The starting design was a 64-residue minibinder with two helices, set against a DUF1801 domain-containing protein from Sneathiella.

Target sequence: MPQYQIENLDIAALYQSYPQNVRHQLLSIRHTIFELSDSSDEIGDIHETLKWGYPSYETKRPKTGTPIRLQWLPKKSQYGVFVHCQTDLIARFRQDHPEQEVDKNRGILFSEKADCPKETIQNFLYQALTYHKSKDNHLSLK

Starting binder sequence: MSERSEREREKEAAIRALARQILTLFQQLIDLIHNGLLKNPEEEERLEKQLQELFERYRRAVKQ

Computed backbone of the complex, before any changes:
């Protein structure tokens, strides 16, 4: 049964242009983003777009989280999962995973040939996809 | 007059058919990666080669 089809040929072309392991890992992360939305009432629908030359994943109807970008970084021989630098998502991630390389406050980095740790990334993706719900609930302050 | 219009419609239809073939085959790659049975790098490579050939045909058709 086809799940989470890419409907934009430019996005498919972009993923096709990546090295094999990068494509494999980023498509696996992409799938997890959609699965999290399907399995959680806390996450809005996933809208896949191309932003600034990168696949971008946003929540809509309702908007529950912050956009996630999936990027190959050929000059660094890396790939990564990126979020807006004004969020505290990378700071929180660094506290839980101090050995993992990050890009300042905006991204988690992996070597082109490395697998991304599935459960670690799933937890990060969930936090990003619920970023505005969890902050709103906390800020409503009891 | 109308023959040129018909050739342009046929070219556009062929380009759309290639685009659909690409997206269908790309879905097979996504399914292979996600279904996660045994990792199957030979089948991934086969699909990736087929996709490369289809994308090359697509780009040529668009340039005509």
């Amino acid at each position: 049964m086809p799940q989470y089809q890419i409907e934009n040929l430019d996005i498919a072309a972009l993923y096709q242009s990546y090295p094999q392991n990068v494509r494999h890992q980023l498509l696996s992360i992409r799938h997890t983003i959609f699965e999290l939305s399907d399995s959680s009432d806390e996450i809005g629908d996933i809208h896949e777009t191309l932003k600034w030359g990168y696949p971008s994943y946003e929540t809509k109807r309702p908007k529950t989280g912050t956009p996630i970008r999936l990027q190959w970084l050929p000059k660094k021989s890396q790939y990564g999962v990126f979020v807006h630098c004004q969020t505290d998502l990378i700071a929180r991630f660094r506290q839980d995973h101090p050995e993992q390389e990050v890009d300042k406050n905006r991204g988690i980095l992996f070597s082109e040939k490395a697998d991304c740790p599935k459960e670690t990334i799933q937890n990060f993706l969930y936090q990003a996809l619920t970023y505005h719900k969890s902050k709103d609930n906390h800020l409503s302050l009891k | 007059m109308s023959e040129r219009s018909e050739r342009e419609r046929e070219k556009e239809a062929a380009i759309r058919a290639l685009a659909r073939q690409i997206l269908t085959l790309f879905q097979q790659l996504i399914d292979l990666i996600h279904n996660g049975l045994l990792k199957n790098p030979e089948e991934e490579e086969r699909l990736e080669k087929q996709l490369q050939e289809l994308f090359e045909r697509y780009r040529r058709a668009v340039k005509q």

Binder helix 1 lay along the target's N-terminal loop and neighboring helices. Its I22, L23, F26, I30 and I33 covered a largely nonpolar strip running from target L9 and I6 to L27 and H24. Binder Q27 hydrogen-bonded to the loop's backbone, and binder H34 to target H31 and E35. On helix 2, F55 and Y58 gathered around target L9, while E44 and E48 met the polar target residues H24, Q20 and R23.

All structures and binding effects described here came from a computer model's assessment of the interface, and none was measured.

## Variant 1: Q27I, I33Q, E44S

Together, Q27I, I33Q and E44S were predicted to be strongly deleterious. Binder Q27 had hydrogen-bonded to the backbone of target Q3, I33 had rested on target H24 and L27, and E44 had hydrogen-bonded to that same histidine. The model could not place the variant reliably, so its new contacts were unknown and no single replacement could be blamed.

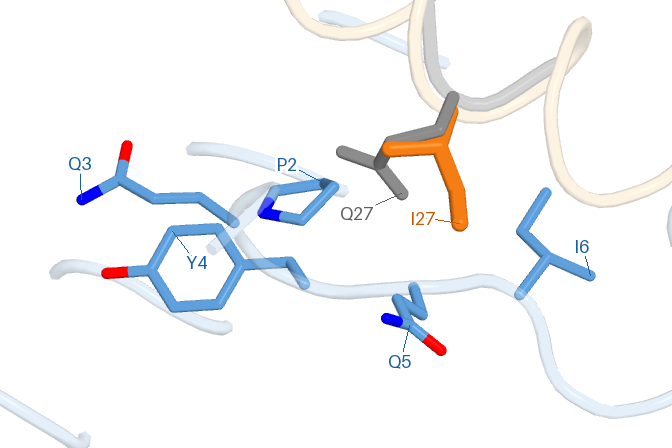
Binder Q27I beside target P2 through I6, with the old side chain in gray, the new one in orange and target residues in blue. Dashes in these pictures mark polar contacts in a single prediction; the description keeps to bonds found in a majority of the models.

## Variant 2: I33L, F55R, Y58Q

The combination of I33L, F55R and Y58Q was far less likely to bind, by the model. Again, no trustworthy arrangement emerged. Binder F55 and Y58 had both covered target L9, so exchanging both rings for polar side chains may have deprived that leucine of greasy partners. The starting design remained the best so far.

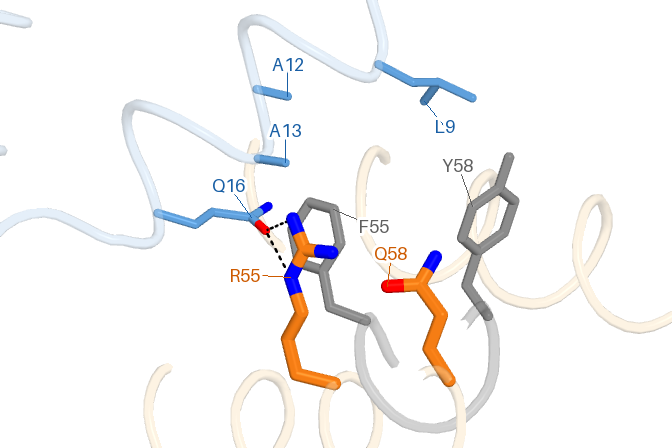
Binder F55R and Y58Q with target L9, A12, A13 and Q16.

## Variant 3: L23M, I33L

L23M with I33L was predicted to be neutral and was not kept. The flexible methionine preserved the contacts with target I6 and L9 and also reached A12. Binder L33 held on to target H24 but let go of L27, which binder H34 picked up. Similar hydrophobic side chains appeared acceptable at both positions.

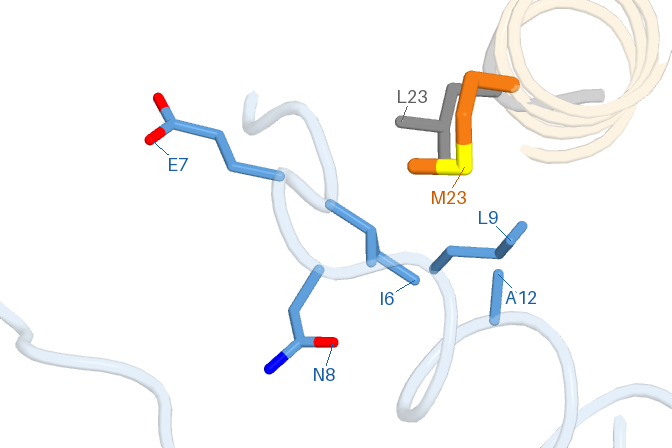
Binder L23M near target I6, L9 and A12.

## Variant 4: Q27N, E48S

The pair Q27N and E48S was predicted to stabilize the complex. The shorter amide at binder position 27 still lay against target P2 and Q5, but its backbone hydrogen bond moved from target Q3 to I6. Binder S48 gave up the glutamate's salt bridge to target R23 and hydrogen-bonded to Q16, while binder E44 took over the salt bridge. Either rearrangement could have helped, and both replacements entered the best design so far.

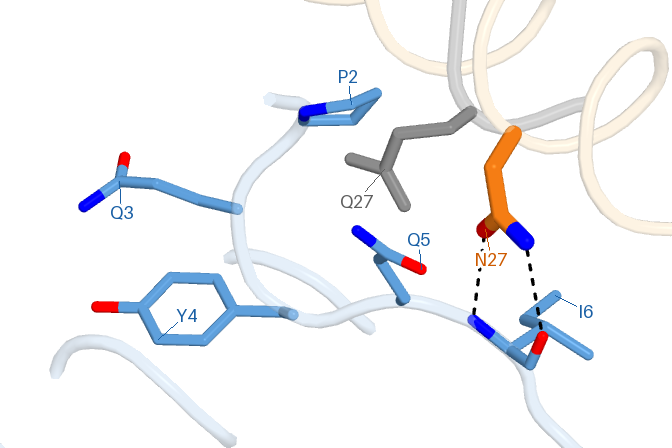
Binder Q27N alongside target P2, Q3, Q5 and I6.

## Variant 5: N35H

N35H was computed to be neutral. Neither asparagine nor histidine at this binder position made lasting contact with the target, which probably explained the indifference. N35 stayed.

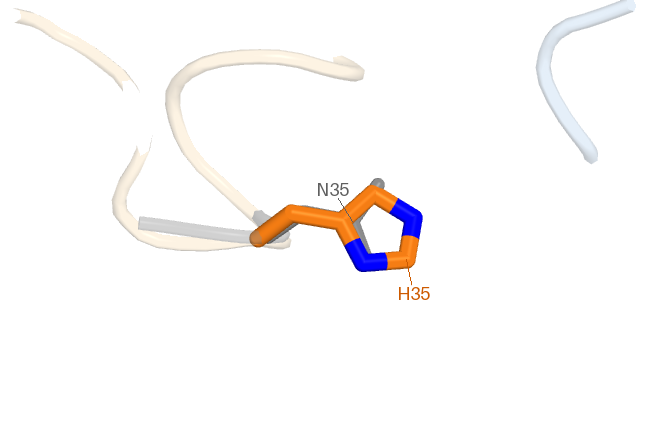
Binder N35H, with no target residue near enough to be drawn.

## Variant 6: F55R

On its own, F55R was predicted to be neutral and was set aside. The phenylalanine had covered target L9, A12 and A13, whereas arginine touched only A13, and binder S48 lost its hydrogen bond to target Q16. The contacts did not explain why these losses were tolerated. The result did suggest that F55R alone had not caused the large drop in variant 2, although the background differed.

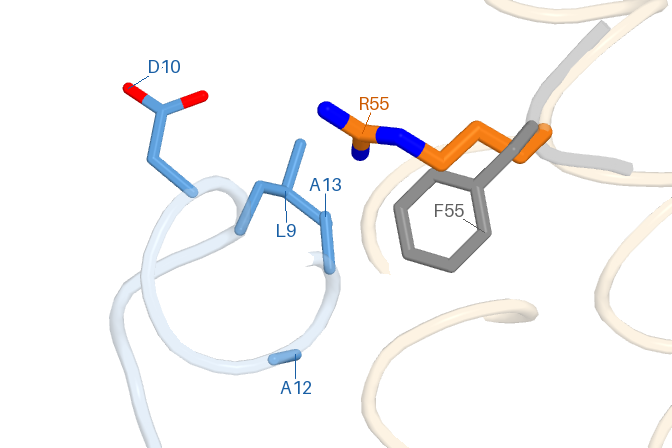
Binder F55R near target L9, A12 and A13.

## Variant 7: L23F, D31E, Y58W

Combining L23F, D31E and Y58W was computed to be highly unfavorable. Binder L23 had sat against target E7 and L9, but the phenylalanine lay on Q5 and I6 instead. Binder E31 and W58 kept their predecessors' partners, target P2 and L9 respectively. The larger rings may have fitted poorly, though no replacement was tested separately.

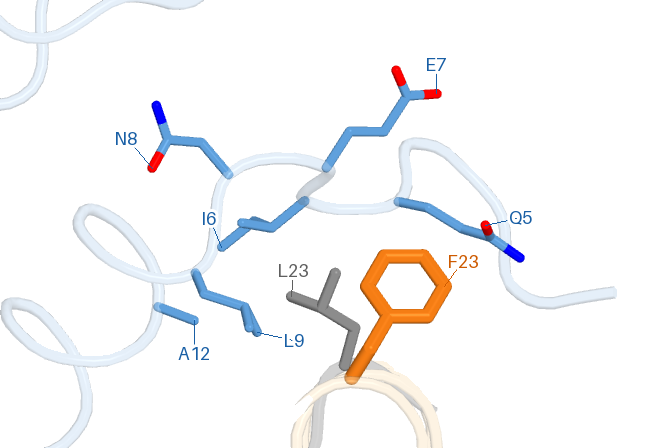
Binder L23F beside target Q5, I6, E7 and L9.

## Variant 8: L29Y

With L29Y, the binder was more likely to bind, by the model. The leucine had only grazed target Q16, whereas tyrosine lay against target R23 and hydrogen-bonded to it. Tyrosine suits arginine because it offers both a broad ring to rest on and a hydroxyl to accept a hydrogen bond. This gain apparently outweighed lost packing between binder F26 and target Y15, and between binder E44 and target H24. Y29 joined the best design so far.

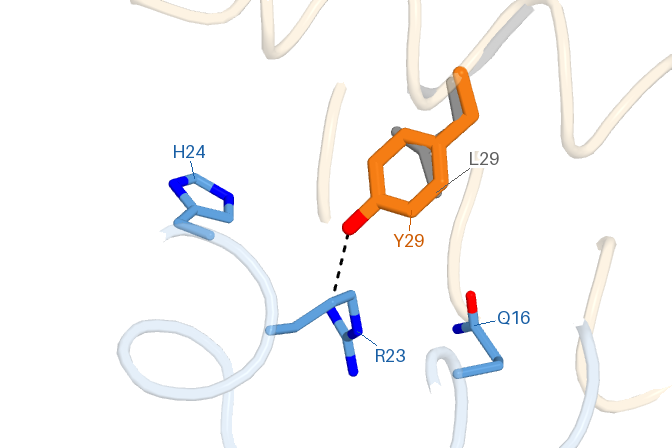
Binder L29Y with target Q16, R23 and H24.

## Variant 9: F26H, E44L

F26H together with E44L was predicted to destabilize the complex severely. Binder H26 formed hydrogen bonds to target Q16 and the backbone of A12, but lost the phenylalanine's contact with I6. Binder L44 merely brushed target H24, where glutamate had hydrogen-bonded to it and leaned on Q20. A polar ring on a greasy patch and a greasy side chain on a polar patch were both plausible liabilities.

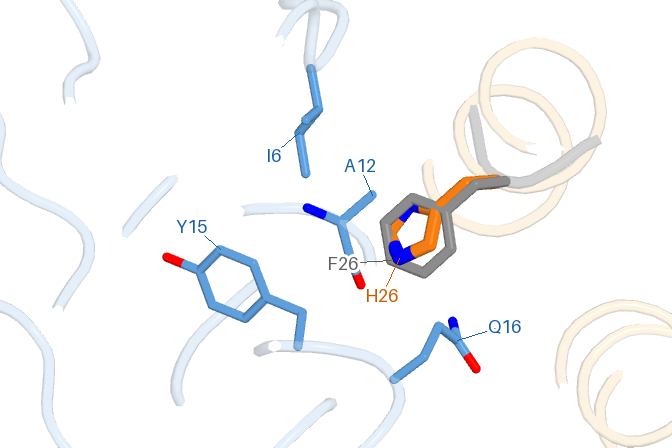
Binder F26H among target I6, A12, Y15 and Q16.

## Variant 10: N27Q, F55L

The model found N27Q with F55L strongly unfavorable. Restoring glutamine shifted the backbone hydrogen bond from target I6 back to Q3, and binder D31 lost touch with target P2. Binder L55 retained target A13 and Q16 but no longer reached L9 or A12. Since F55R had shed those same contacts without penalty, suspicion fell more on position 27, though this remained an inference.

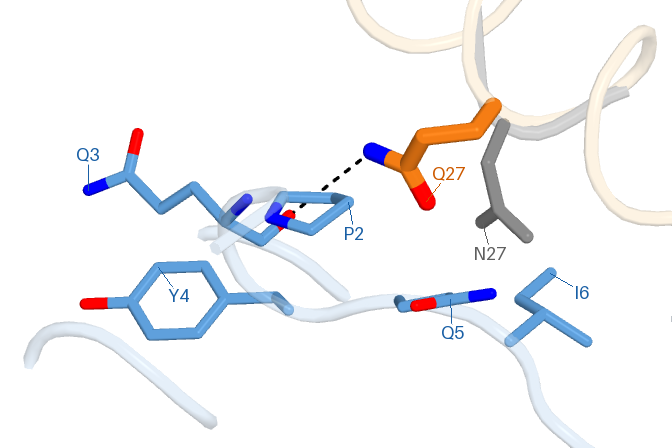
Binder N27Q alongside target P2, Q3, Q5 and I6.

## Variant 11: E44L, S48A, L51A

E44L, S48A and L51A were jointly predicted to be deleterious. Leucine again failed to reproduce the glutamate's contacts with target Q20 and H24. Neither alanine engaged the target, whereas binder L51 had rested on target Q16 and S48 had lightly touched Q16 and R23. Helix 2 thus probably lost part of its hold on this polar face.

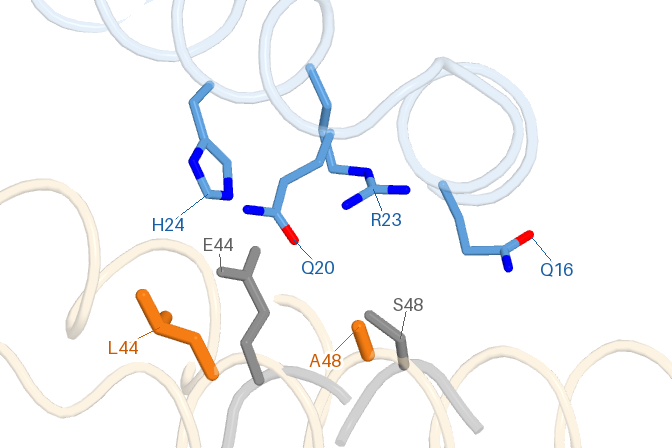
Binder E44L and S48A facing target Q16, Q20, R23 and H24.

## Variant 12: I30M, D31H, Q52D

The set I30M, D31H and Q52D was predicted to be beneficial. The longer methionine kept the isoleucine's contacts with target I6 and L27 and extended to target R30. Binder H31 lay on target P2, as aspartate had. Binder D52 hydrogen-bonded to target Q16, where glutamine had made no stable contact, and the backbone of binder S48 also bonded to Q16. Fuller packing and better pairing of that amide were both reasonable explanations, and all three replacements passed into the best design so far.

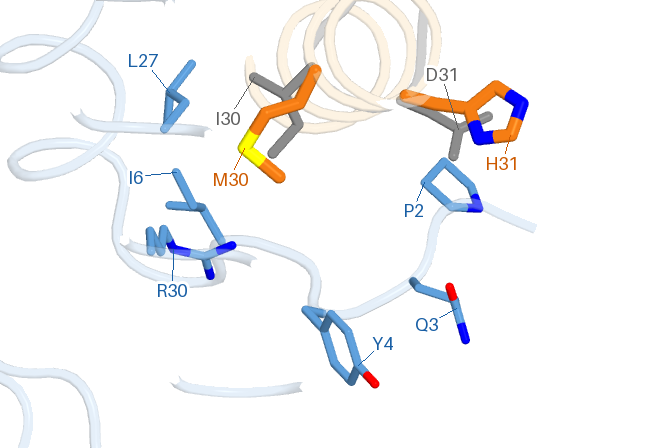
Binder I30M and D31H with target P2, I6, L27 and R30.

## Variant 13: Q21E, L51I, Y58H

Q21E, L51I and Y58H together were computed to be neutral. Binder position 21 stayed out of the interface, I51 rested on target Q16 as leucine had, and H58 took the tyrosine's place against target L9. The partners were unchanged, and none of the replacements was kept.

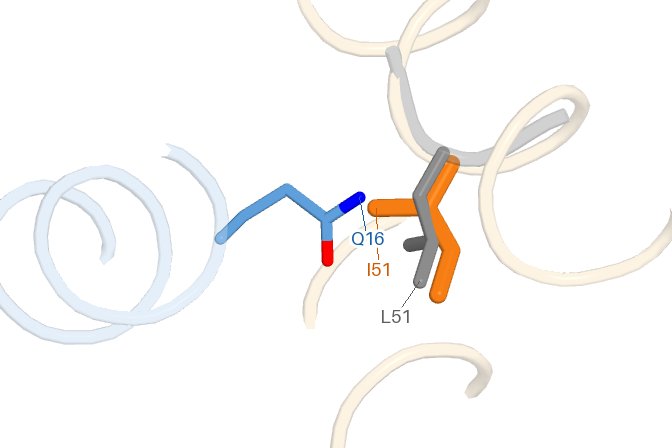
Binder L51I next to target Q16.

## Variant 14: A19S

A19S left the binder about as likely to bind, by the model. Alanine and serine both only skimmed target L9, so the added hydroxyl seemed to have little to offer. A19 was retained.

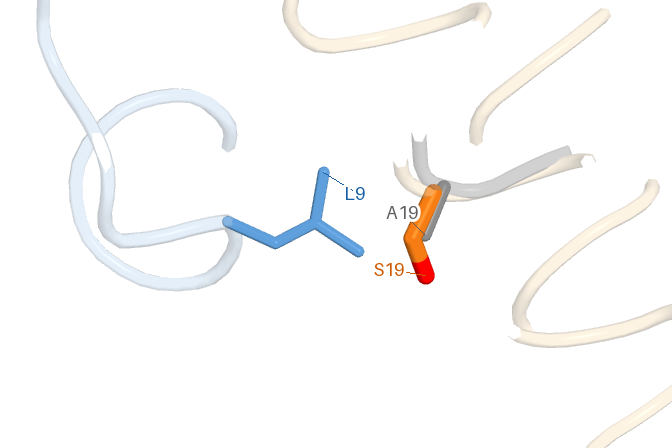
Binder A19S near target L9.

## Variant 15: A19I, L23I, F55Y

The replacements A19I, L23I and F55Y were predicted to destabilize the complex. Despite its bulk, binder I19 still hardly reached target L9. Binder I23 kept L9 but lost target I6 and E7, perhaps because isoleucine branches closer to the backbone than leucine does. Binder Y55 gained a hydrogen bond to the backbone of target A13 while losing contact with A12. Thinner packing was a possible cause, but could not be assigned to one position.

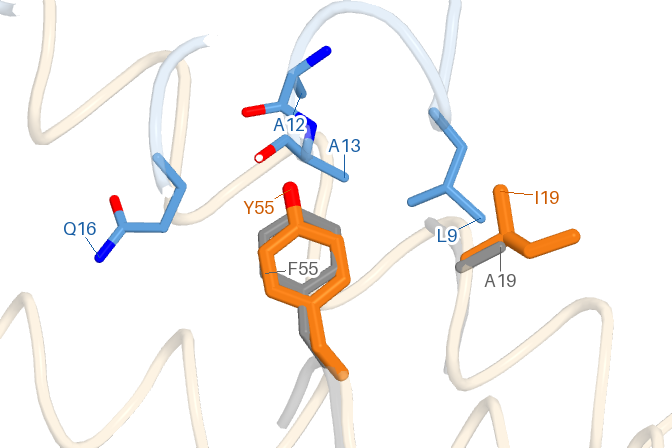
Binder F55Y and A19I with target L9, A12, A13 and Q16.

## Variant 16: L51I

Tested alone, L51I was predicted to be neutral and was not adopted. Both isomers lay against target Q16, suggesting that either shape could cover it. Elsewhere, binder H34 traded its hydrogen bond to target H31 for contact with target L27.

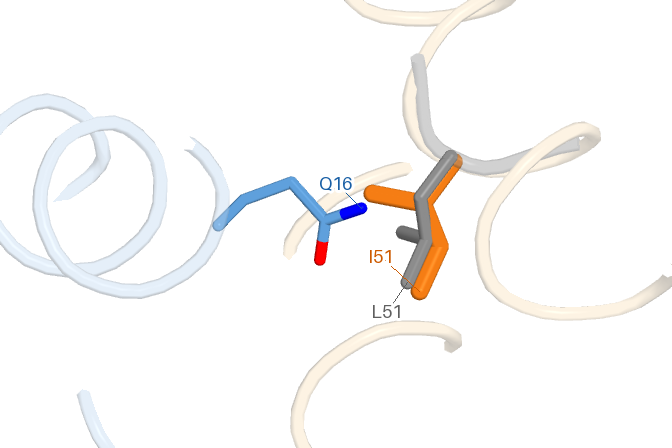
Binder L51I against target Q16.

## Variant 17: L23F, I33D, E44T

L23F, I33D and E44T made the design less likely to bind, by the model. Binder F23 kept the leucine's partners and added target N8, but binder F55 lost target L9. Binder D33 added a hydrogen bond to target H24, while the shorter T44 lost the glutamate's hydrogen bonds to target Q20 and H24. Crowding by the ring, the cost of burying aspartate or the shortened reach at position 44 could each have contributed.

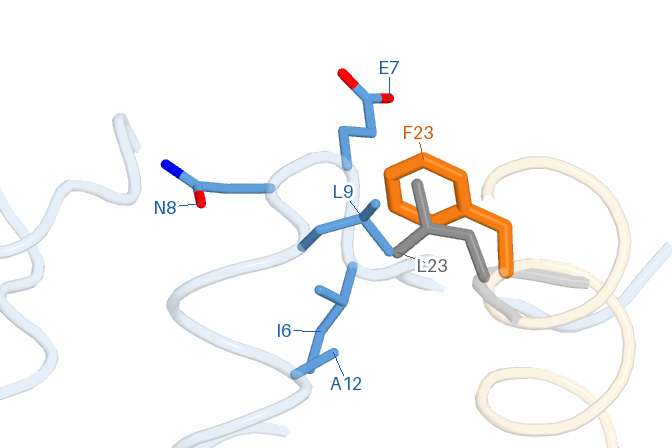
Binder L23F beside target I6, E7, N8 and L9.

## Variant 18: Y58H, A61V

The predicted effect of Y58H with A61V was neutral, and neither was carried forward. Histidine again maintained the tyrosine's contact with target L9, suggesting that a smaller ring sufficed. Binder position 61 did not engage the target as either alanine or valine.

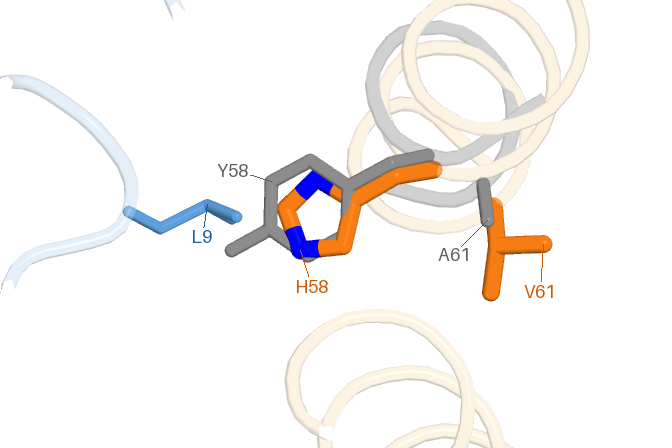
Binder Y58H and A61V, with target L9.

## Variant 19: F26Q

F26Q was computed to be unfavorable. The phenylalanine had spanned target I6, A12 and Q16, but glutamine touched only A12. As with histidine in variant 9, a polar side chain lost target I6. Here the replacement stood alone, giving more direct support for a large hydrophobic ring at this position.

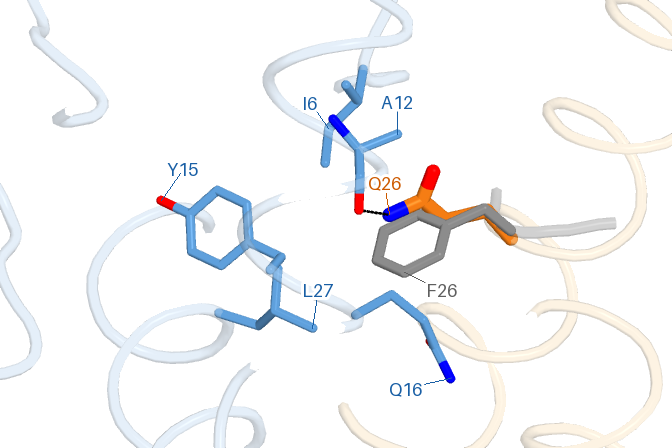
Binder F26Q among target I6, A12, Y15, Q16 and L27.

## The final design and the target's preferences

The best design overall was variant 12, carrying Q27N, L29Y, I30M, D31H, E48S and Q52D. It was predicted to be far more likely to bind than the start, and the model was confident in its interface.

Final binder sequence: MSERSEREREKEAAIRALARQILTLFNQYMHLIHNGLLKNPEEEERLSKQLDELFERYRRAVKQ

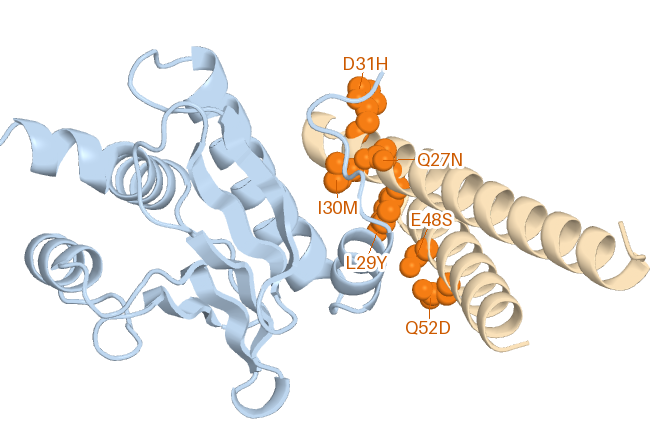
The whole final complex, with the target in pale blue, the binder in pale orange and the side chains that differ from the start as orange spheres.

The predictions favored a hydrophobic center on binder helix 1, with leucine or methionine at 23, phenylalanine at 26 and methionine at 30 covering target I6, L9, A12 and L27. Beside it, they favored asparagine at 27 for the backbone of target I6 and tyrosine at 29 for target R23. On helix 2, they favored E44 reaching target Q20 and H24, with the short polar S48 and D52 and an aliphatic residue at 51 surrounding target Q16. Only F26 and Y29 had their advantage shown by single replacements. Binder F55 and Y58 covered target L9 but tolerated arginine and histidine respectively, while changes at 21, 35 and 61 mattered little.

The predictions argued most directly against a polar side chain at binder position 26. With less certainty, because other replacements accompanied them, they also disfavored phenylalanine or isoleucine at 23, replacing N27, placing polar residues at 33 and giving up the long acidic side chain at 44.